# Minibinder substitutions against a Glaciimonas flavin reductase family protein

The target was a flavin reductase family protein from unclassified Glaciimonas.

Target sequence: MHFSNMDALTQFERYAMDSTIFRQAMRQQVGAVAVIAAGADGGRTGMTATAVCSVSDTPPMVLVCVNKNASAHALIKSAGHFSVNFLSAQQEDIADCFSGGTGLKAEARFAFGTWSTLQTGAPVLADTLASLDCELINEHQYETHSIFIGRVRACSKGLEDEPLVYFRGKFTSLPEGVAL

Starting binder sequence: MSFPLTPSNPWDREDLEHVQKGVFRVHGLDLDDPADVDGLSPEQRAEIEAEVRENMTDRMQLALRAPAFDN

Structure prediction before any mutation:
């Protein structure tokens, strides 16, 4: 197979990385929608996110990626905890609220959904697919975001329902026919 | 700063419109009503802009993006 040097350079230049090309590629990743929440009564905040990953099952650990300028960032650090609340397809209004769609901020967002605590004191959302109550173990900062590592100290019993999904800038759900 | 804010990346247009409408609504205002937009004091503009930027930062967490604006 023969490639001219000009053809190879043209292909490389088309795919040179900038934020626009990166955003276009990342739009193709489907994401399970979660709400990350922290704080105590009167001082709670949370945010909707898809950047959640299982790290270990023994012991149970997860990570979340959080913008350094998001209000939840400082609160996760100072409180030393956070919850991960995997939303059902019926909880899009909560996802919209915690992602800035309603105009509400901080404690006012908690009027959406029903919240309690388990072990760490983090706010835990009811009626999710699952909720993880995490102790903050570590933080690794990278450019605009931090990776928060959490050890799961408790979890809620979740509902058997379809997940809320984020794909190409839209909330949606799984196609019908997926067995529960 | 003048409303509505316009995003630098056109893919953010729908999200920014949604966020701005939400912030206007909690202030009892309608982004689509020129009287409400033109009637803002400088202090109201600064407050609403700060709230839009804060909510848009949370909106962009869905795809690990940071908002940017032209105006």
């Amino acid at each position: 197979m023969h490639f001219s040097n000009m053809d190879a350079l043209t292909q490389f230049e088309r795919y040179a990385m900038d934020s626009t090309i990166f955003r276009q590629a990342m739009r193709q990743q489907v994401g399970a929608v979660a709400v990350i929440a922290a704080g105590a009564d009167g001082g709670r905040t949370g945010m909707t996110a898809t950047a959640v990953c299982s790290v270990s099952d023994t012991p149970p650990m997860v990570l979340v990626c959080v913008n350094k300028n998001a209000s939840a960032h400082a609160l996760i650090k100072s409180a030393g905890h956070f919850s991960v609340n995997f939303l059902s397809a019926q909880q899009e209004d909560i996802a919209d609220c915690f992602s800035g769609g309603t105009g509400l901020k901080a404690e006012a967002r908690f009027a959406f959904g029903t919240w309690s605590t388990l072990q760490t004191g983090a706010p835990v959302l009811a009626d999710t697919l699952a909720s993880l109550d995490c102790e903050l173990i570590n933080e690794h900062q990278y450019e605009t975001h931090s990776i928060f590592i959490g050890r799961v100290r408790a979890c809620s019993k979740g509902l058997e329902d379809e997940p809320l999904v984020y794909f190409r800038g839209k909330f949606t759900s799984l196609p019908e026919g997926v067995a529960l | 700063m003048s409303f509505p804010l316009t995003p630098s990346n056109p893919w953010d247009r729908e999200d920014l419109e949604h966020v701005q409408k939400g912030v206007f609504r909690v202030h009892g205002l309608d982004l689509d009503d020129p009287a409400d937009v033109d009637g803002l004091s400088p202090e109201q503009r600064a407050e609403i802009e700060a709230e839009v930027r804060e909510n848009m930062t949370d909106r962009m967490q869905l795809a690990l993006r940071a908002p940017a604006f032209d105006n």

All structures and binding outcomes here were computed, and none was measured.

## Trial 1: asparagine 55 to valine, arginine 59 to aspartate, leucine 64 to phenylalanine

In the binder's third helix, Asn55 hydrogen-bonded to target Arg109, while Arg59 engaged target Asp96 and Ser99. Loop residue Leu64 lay against target Ala51, Cys65 and His145. The substitutions produced much weaker predicted binding than the starting sequence, which remained the working design. No reliable pose emerged, but replacing a salt bridge to Asp96 with a like charge was a plausible cause.

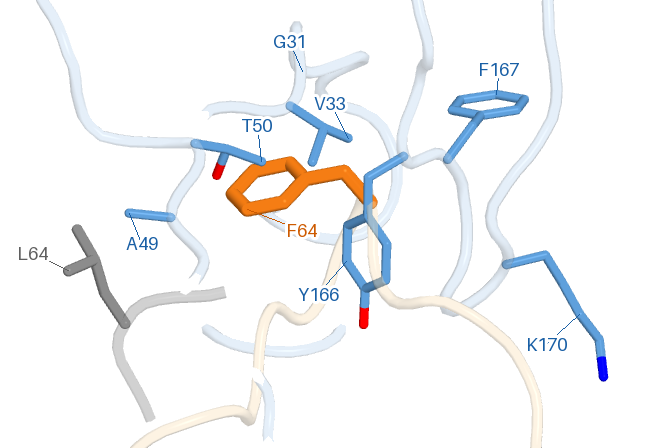
Leucine 64 to phenylalanine overlaid on the earlier pose near target Val33, Thr50 and Tyr166, with old side chain gray, new orange and target residues blue. In every panel, a dashed line is a polar contact in that particular model; the discussion ignores those that don't recur across predictions.

## Trial 2: valine 26 to proline, glutamate 54 to leucine, arginine 59 to tyrosine

Binder Val26, in the first helix, touched target Gly103; Glu54 and Arg59 formed salt bridges with target Lys105 and Asp96. Relative to the working design, predicted affinity fell sharply. The complex could not be modelled with confidence. Both salt bridges had become impossible, and proline may have distorted the helix.

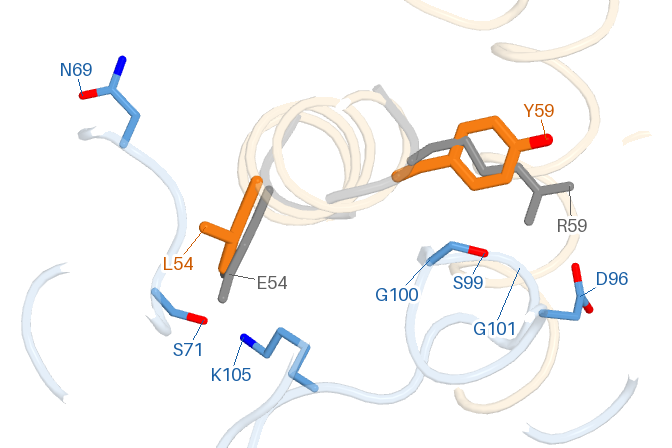
Arginine 59 to tyrosine and glutamate 54 to leucine overlaid on the earlier pose, with target Asp96, Ser99 and Lys105.

## Trial 3: arginine 25 to histidine, threonine 57 to valine

Binder Arg25 grazed target Gly101, and Thr57 rested against target Asn67 and Asn69. The mutant looked like a wash in the prediction and was not kept. His25 made no lasting contact, while Val57 retained both neighbors and added target Ala70. Valine resembles threonine in shape, suggesting that the hydroxyl mattered little.

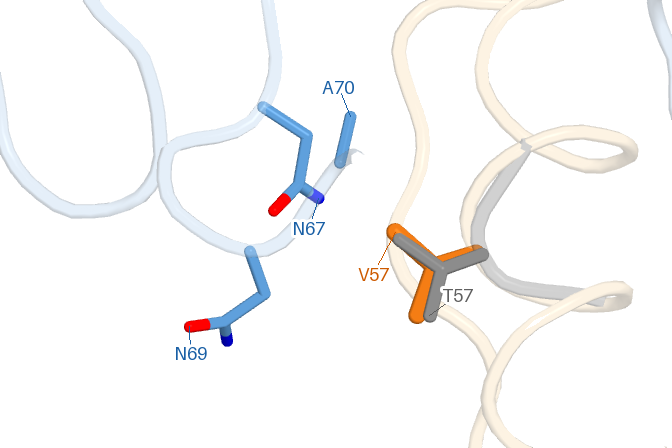
Threonine 57 to valine beside target Asn67, Asn69 and Ala70.

## Trial 4: asparagine 55 to glutamine, alanine 63 to phenylalanine, leucine 64 to asparagine

Binder Asn55 contacted target Gly100 and Arg109, Ala63 brushed target Tyr166, and Leu64 met target Ala51, Cys65 and His145. With these substitutions in place, the binder was predicted to outbind the working design, and replaced it.

The longer Gln55 kept the Arg109 hydrogen bond and reached the backbone of target Gly103 and Leu104. Phe63 lay against target Tyr166 and Gly169, and Asn64 hydrogen-bonded to His145 as binder Gln61 stopped doing so. Binder Asp58 also gained hydrogen bonds to target Ser71. Any of these changes could have contributed.

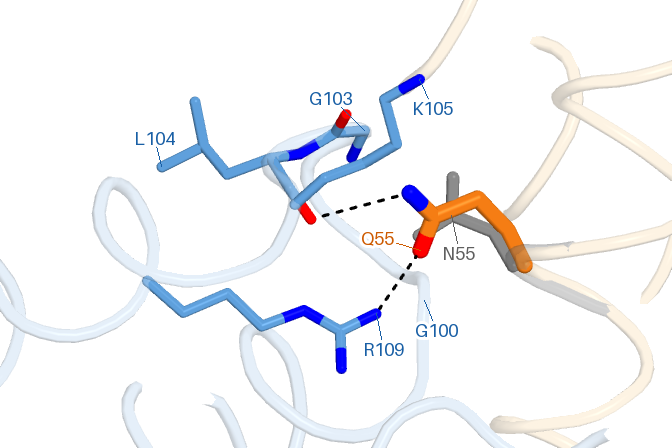
Asparagine 55 to glutamine among target Gly103, Leu104 and Arg109.

## Trial 5: asparagine 9 to tyrosine, glycine 22 to tyrosine, glutamine 61 to valine

Binder Asn9 touched target Arg23, Gly22 skimmed the target's Gly101–Gly103 loop, and Gln61 hydrogen-bonded to the backbone of target Cys65 and Asn67. Benchmarked against the working design, the variant ranked far lower for predicted binding. Its placement was uncertain. Valine lacks glutamine's reach and amide, and Tyr22 may have crowded the loop.

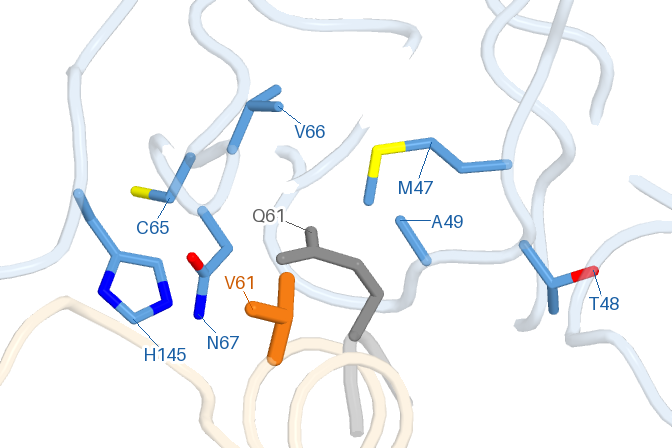
Glutamine 61 to valine near target Cys65, Val66 and Asn67.

## Trial 6: arginine 25 to leucine, glutamate 54 to methionine, leucine 62 to valine

Binder Arg25 grazed target Gly101, Glu54 paired with target Lys105, and Leu62 nestled among target Thr48, Ser99, Tyr166 and Phe171. Adding these substitutions was expected to make little difference to binding, so the working design stood.

Val62 retained the aromatic neighbors, and Leu25 made no stable contact. Met54 lay against Lys105 while binder Glu51 took over the salt bridge, possibly compensating for the lost charge.

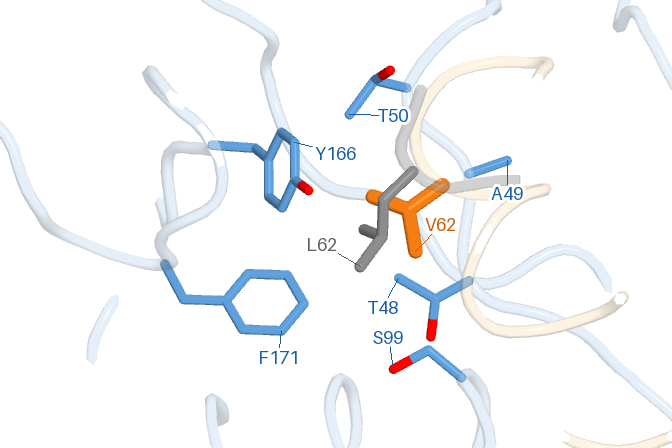
Leucine 62 to valine with target Thr48, Tyr166 and Phe171.

## Trial 7: aspartate 58 to glycine, arginine 59 to glutamine, arginine 65 to tyrosine

Binder Asp58 engaged target Ser71 and Arg109, and Arg59 engaged target Asp96 and Ser99. Loop residue Arg65 sat near the like-charged target Arg23. The result was much weaker predicted binding than the working design's. No dependable pose was found; removing neighboring salt bridges probably contributed, and glycine could have loosened the helix.

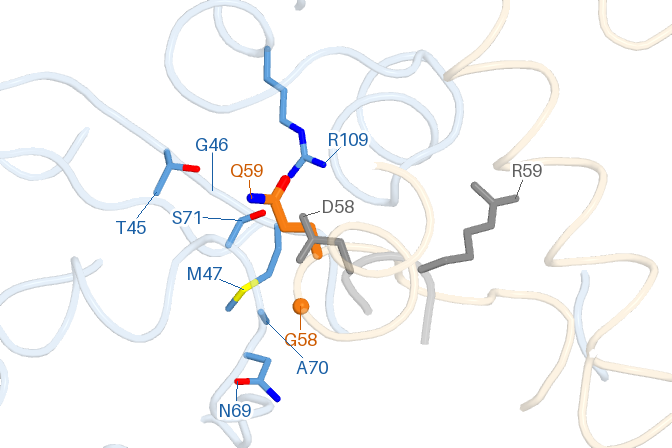
Aspartate 58 to glycine and arginine 59 to glutamine overlaid on the earlier pose, with target Met47, Ser71 and Arg109.

## Trial 8: arginine 59 to alanine, arginine 65 to tyrosine

Binder Arg59 again started out paired with target Asp96, and Arg65 beside target Arg23. Predicted affinity dropped far below that of the working design, with no trustworthy pose. Every replacement of Arg59 had accompanied such a collapse, implicating that residue, although it was never changed alone.

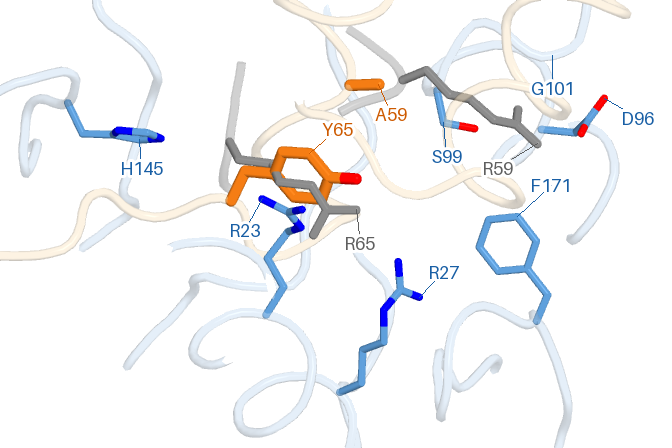
Arginine 65 to tyrosine and arginine 59 to alanine, with target Arg23, Asp96 and Ser99.

## Trial 9: tryptophan 11 to glutamate, aspartate 15 to glutamate, arginine 65 to tyrosine

In the binder's first helix, Trp11 lay across target Arg23, Gln24 and Arg27, and Asp15 just reached target Tyr166. Arg65 still faced target Arg23. This mutant looked like an improvement in predicted binding and became the working design.

Glu11 formed a salt bridge with Arg27, Glu15 hydrogen-bonded to Tyr166, and Tyr65 hydrogen-bonded to the Arg23 backbone, though binder Asp12 lost its Arg23 salt bridge. Making the binder more negative probably suited this arginine-rich target helix. Tyr65 was tolerated here, further implicating the loss of Arg59 in trial 8.

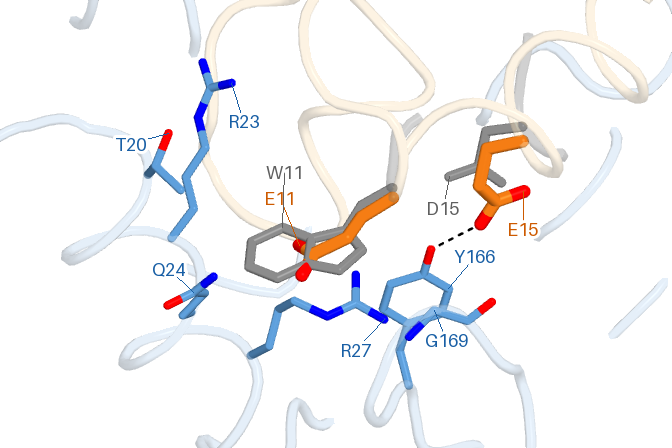
Tryptophan 11 to glutamate and aspartate 15 to glutamate near target Arg23, Arg27 and Tyr166.

## Trial 10: isoleucine 48 to leucine, alanine 68 to aspartate

Neither binder Ile48, in the third helix, nor Ala68, in the final loop, touched the target consistently. With both substitutions, the binder was predicted to roughly match the working design, which was retained. Leu48 stayed out of contact and Asp68 only brushed target Arg23, so both probably lay too far out to matter.

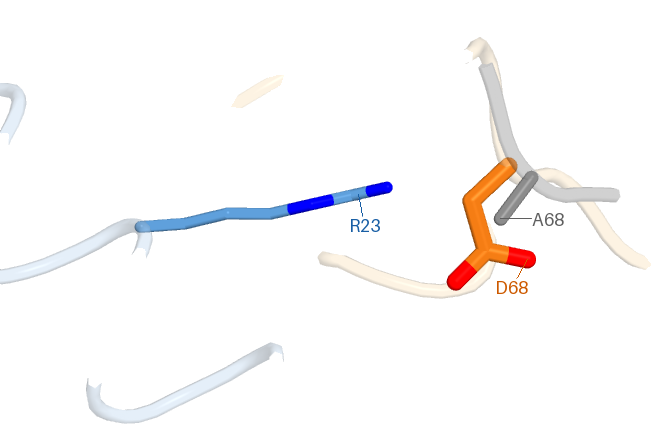
Alanine 68 to aspartate near target Arg23.

## Trial 11: glutamine 20 to methionine, phenylalanine 63 to histidine

Binder Gln20 had no persistent target contact, whereas Phe63 leaned on target Arg27, Tyr166 and Gly169. The variant ranked above the working design for predicted binding and was carried forward.

His63 stayed against Tyr166 and added a hydrogen bond to Arg27. Binder Glu11 and Asp12 also gained interactions with Arg27, and Asn9 with target Gln24. A ring able to accept a hydrogen bond plausibly suited this polar spot, although Met20, still out of contact, could have helped indirectly.

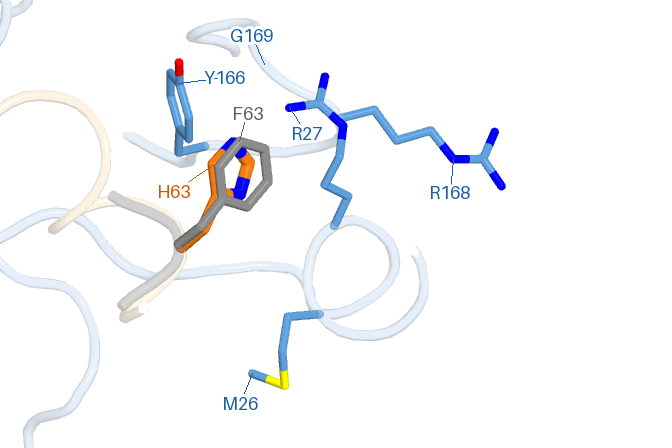
Phenylalanine 63 to histidine with target Arg27, Tyr166 and Gly169.

## Trial 12: glutamate 15 to alanine, aspartate 58 to asparagine

Binder Glu15 engaged target Arg27 and Tyr166, while Asp58 held target Ser71 and Arg109. These substitutions were expected to weaken binding and were discarded. Ala15 lost hold of the target, and Asn58 retained only contact with target Ser99. Each had given up a salt bridge to arginine, so either could explain the decline.

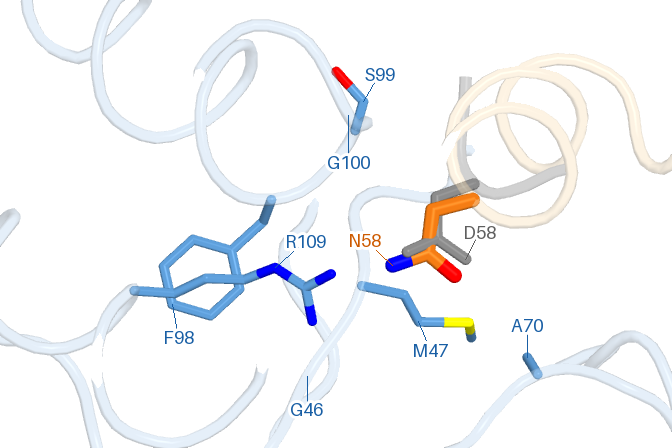
Aspartate 58 to asparagine near target Met47, Ser99 and Arg109.

## Trial 13: valine 23 to glycine, valine 26 to isoleucine, glutamate 51 to proline

Binder Val23 and Val26 bordered target Gly103, the former only lightly, and Glu51 rested on target Lys105. What the substitutions produced was much weaker predicted binding than the working design's. Ile26 shifted to target Leu104, Pro51 hardly reached Lys105, and some distant interactions with target Gln24 and Arg27 disappeared. The modest local changes did not explain so large a drop; glycine and proline may have destabilized their helices.

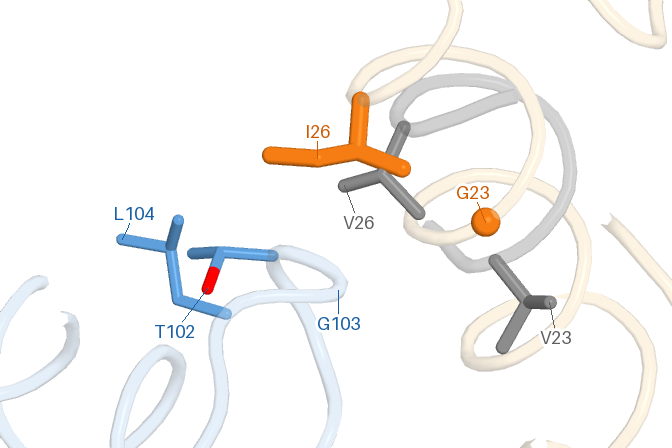
Valine 26 to isoleucine and valine 23 to glycine beside target Thr102, Gly103 and Leu104.

## Trial 14: leucine 62 to alanine, alanine 68 to valine

Binder Leu62 filled the space between target Val33, Thr48, Ser99, Tyr166 and Phe171, while Ala68 grazed target Arg23. Relative to the working design, computed affinity was greatly lowered. Ala62 kept only Tyr166 and a backbone hydrogen bond to target Thr50; Val68 made no lasting contact. Alanine probably left the pocket underfilled, whereas valine had been large enough in trial 6.

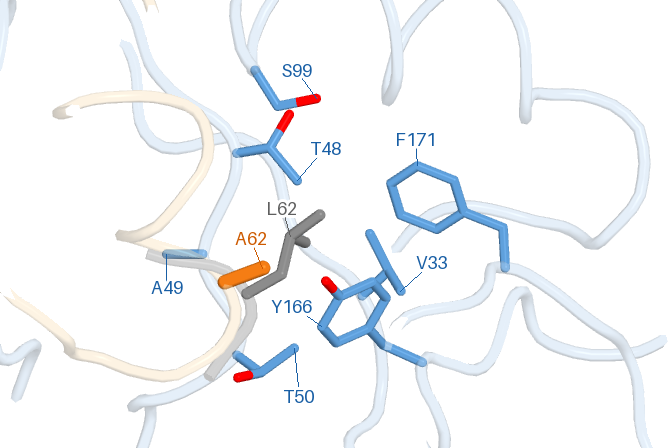
Leucine 62 to alanine among target Val33, Thr48, Tyr166 and Phe171.

## Trial 15: glutamine 55 to arginine, aspartate 58 to histidine, tyrosine 65 to leucine

Binder Gln55 and Asp58 both engaged target Arg109, and Tyr65 lay along target Arg23, Met26 and Arg27. The mutant looked like a large step backward in the prediction and was dropped. Arg55 and His58 both lost Arg109, and His58 also lost target Ser71. Leu65 moved toward target Phe22. Removing an acid and adding a positive charge near target Lys105 and Arg109 was probably unfavorable.

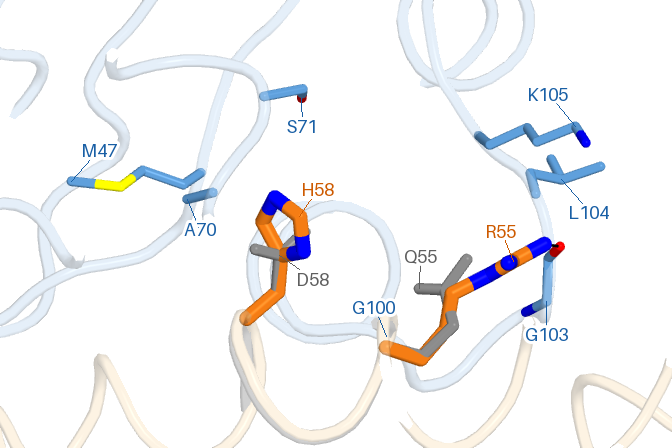
Aspartate 58 to histidine and glutamine 55 to arginine near target Ser71, Gly103 and Lys105.

## Trial 16: glutamate 11 to tryptophan, glutamate 15 to aspartate, glutamine 55 to asparagine

Binder Glu11 and Glu15 formed salt bridges with target Arg27, and Gln55 hydrogen-bonded to the backbone of target Gly103 and Leu104. With the starting residues restored, the binder was predicted to underperform the working design. Those salt bridges and backbone hydrogen bonds vanished. Trp11 lacked the charge, and Asp15 and Asn55 were probably too short.

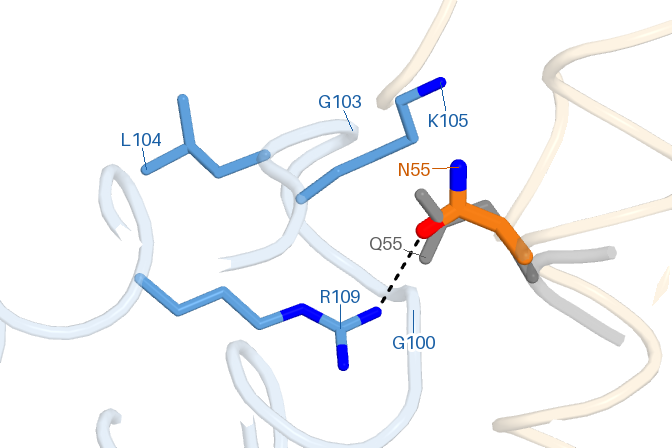
Glutamine 55 to asparagine with target Gly103, Leu104 and Arg109.

## Trial 17: glutamate 15 to arginine, arginine 25 to leucine, valine 26 to methionine

Binder Glu15 engaged target Arg27 and Tyr166, Arg25 skimmed target Gly101, and Val26 touched target Gly103. The variant ranked below the working design for predicted binding and was not kept. Met26 additionally reached target Leu104 and Leu25 had no stable partner, while Arg15 lost the glutamate's interactions and approached target Arg23. Charge reversal was the likeliest cause, since Leu25 had been tolerated in trial 6.

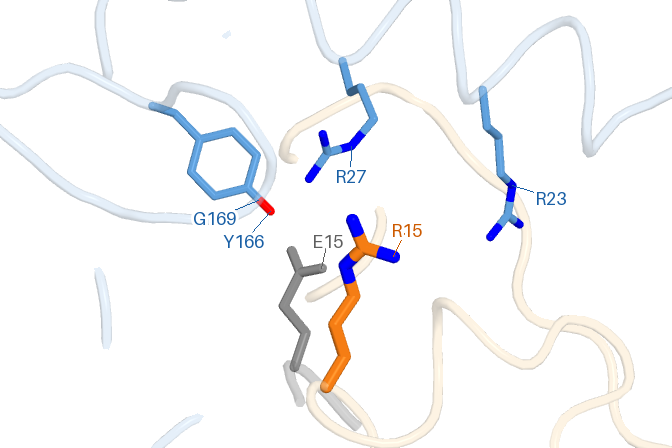
Glutamate 15 to arginine near target Arg23, Arg27 and Tyr166.

## The final design and the target's preferences

The best design came from trial 11 and was predicted to bind far better than the start, with a confidently modelled interface. It carried Glu11, Glu15, Met20, Gln55, His63, Asn64 and Tyr65.

Final binder sequence: MSFPLTPSNPEDREELEHVMKGVFRVHGLDLDDPADVDGLSPEQRAEIEAEVREQMTDRMQLHNYAPAFDN

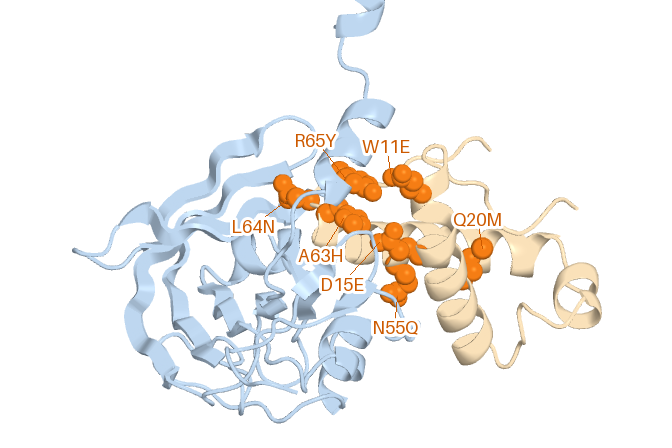
The final complex, with the target pale blue, the binder pale orange and side chains differing from the start as orange spheres.

The predictions favored an interface centered on the binder's third helix: Asp58 facing target Arg109 and Ser71, Arg59 facing target Asp96 and Ser99, and long amides at 55 and 61 reaching the target backbone. Binder position 62 suited leucine or valine against target Tyr166 and Phe171. Around target Arg23 and Arg27, they favored binder glutamates at 11 and 15, histidine at 63 and tyrosine at 65.

Although these preferences were inferred from combined substitutions, the predictions argued against replacing binder Asp58, Arg59 or Gln61, shrinking position 62 to alanine, adding positive charge at 15 or 55, and introducing glycine or proline into the helices.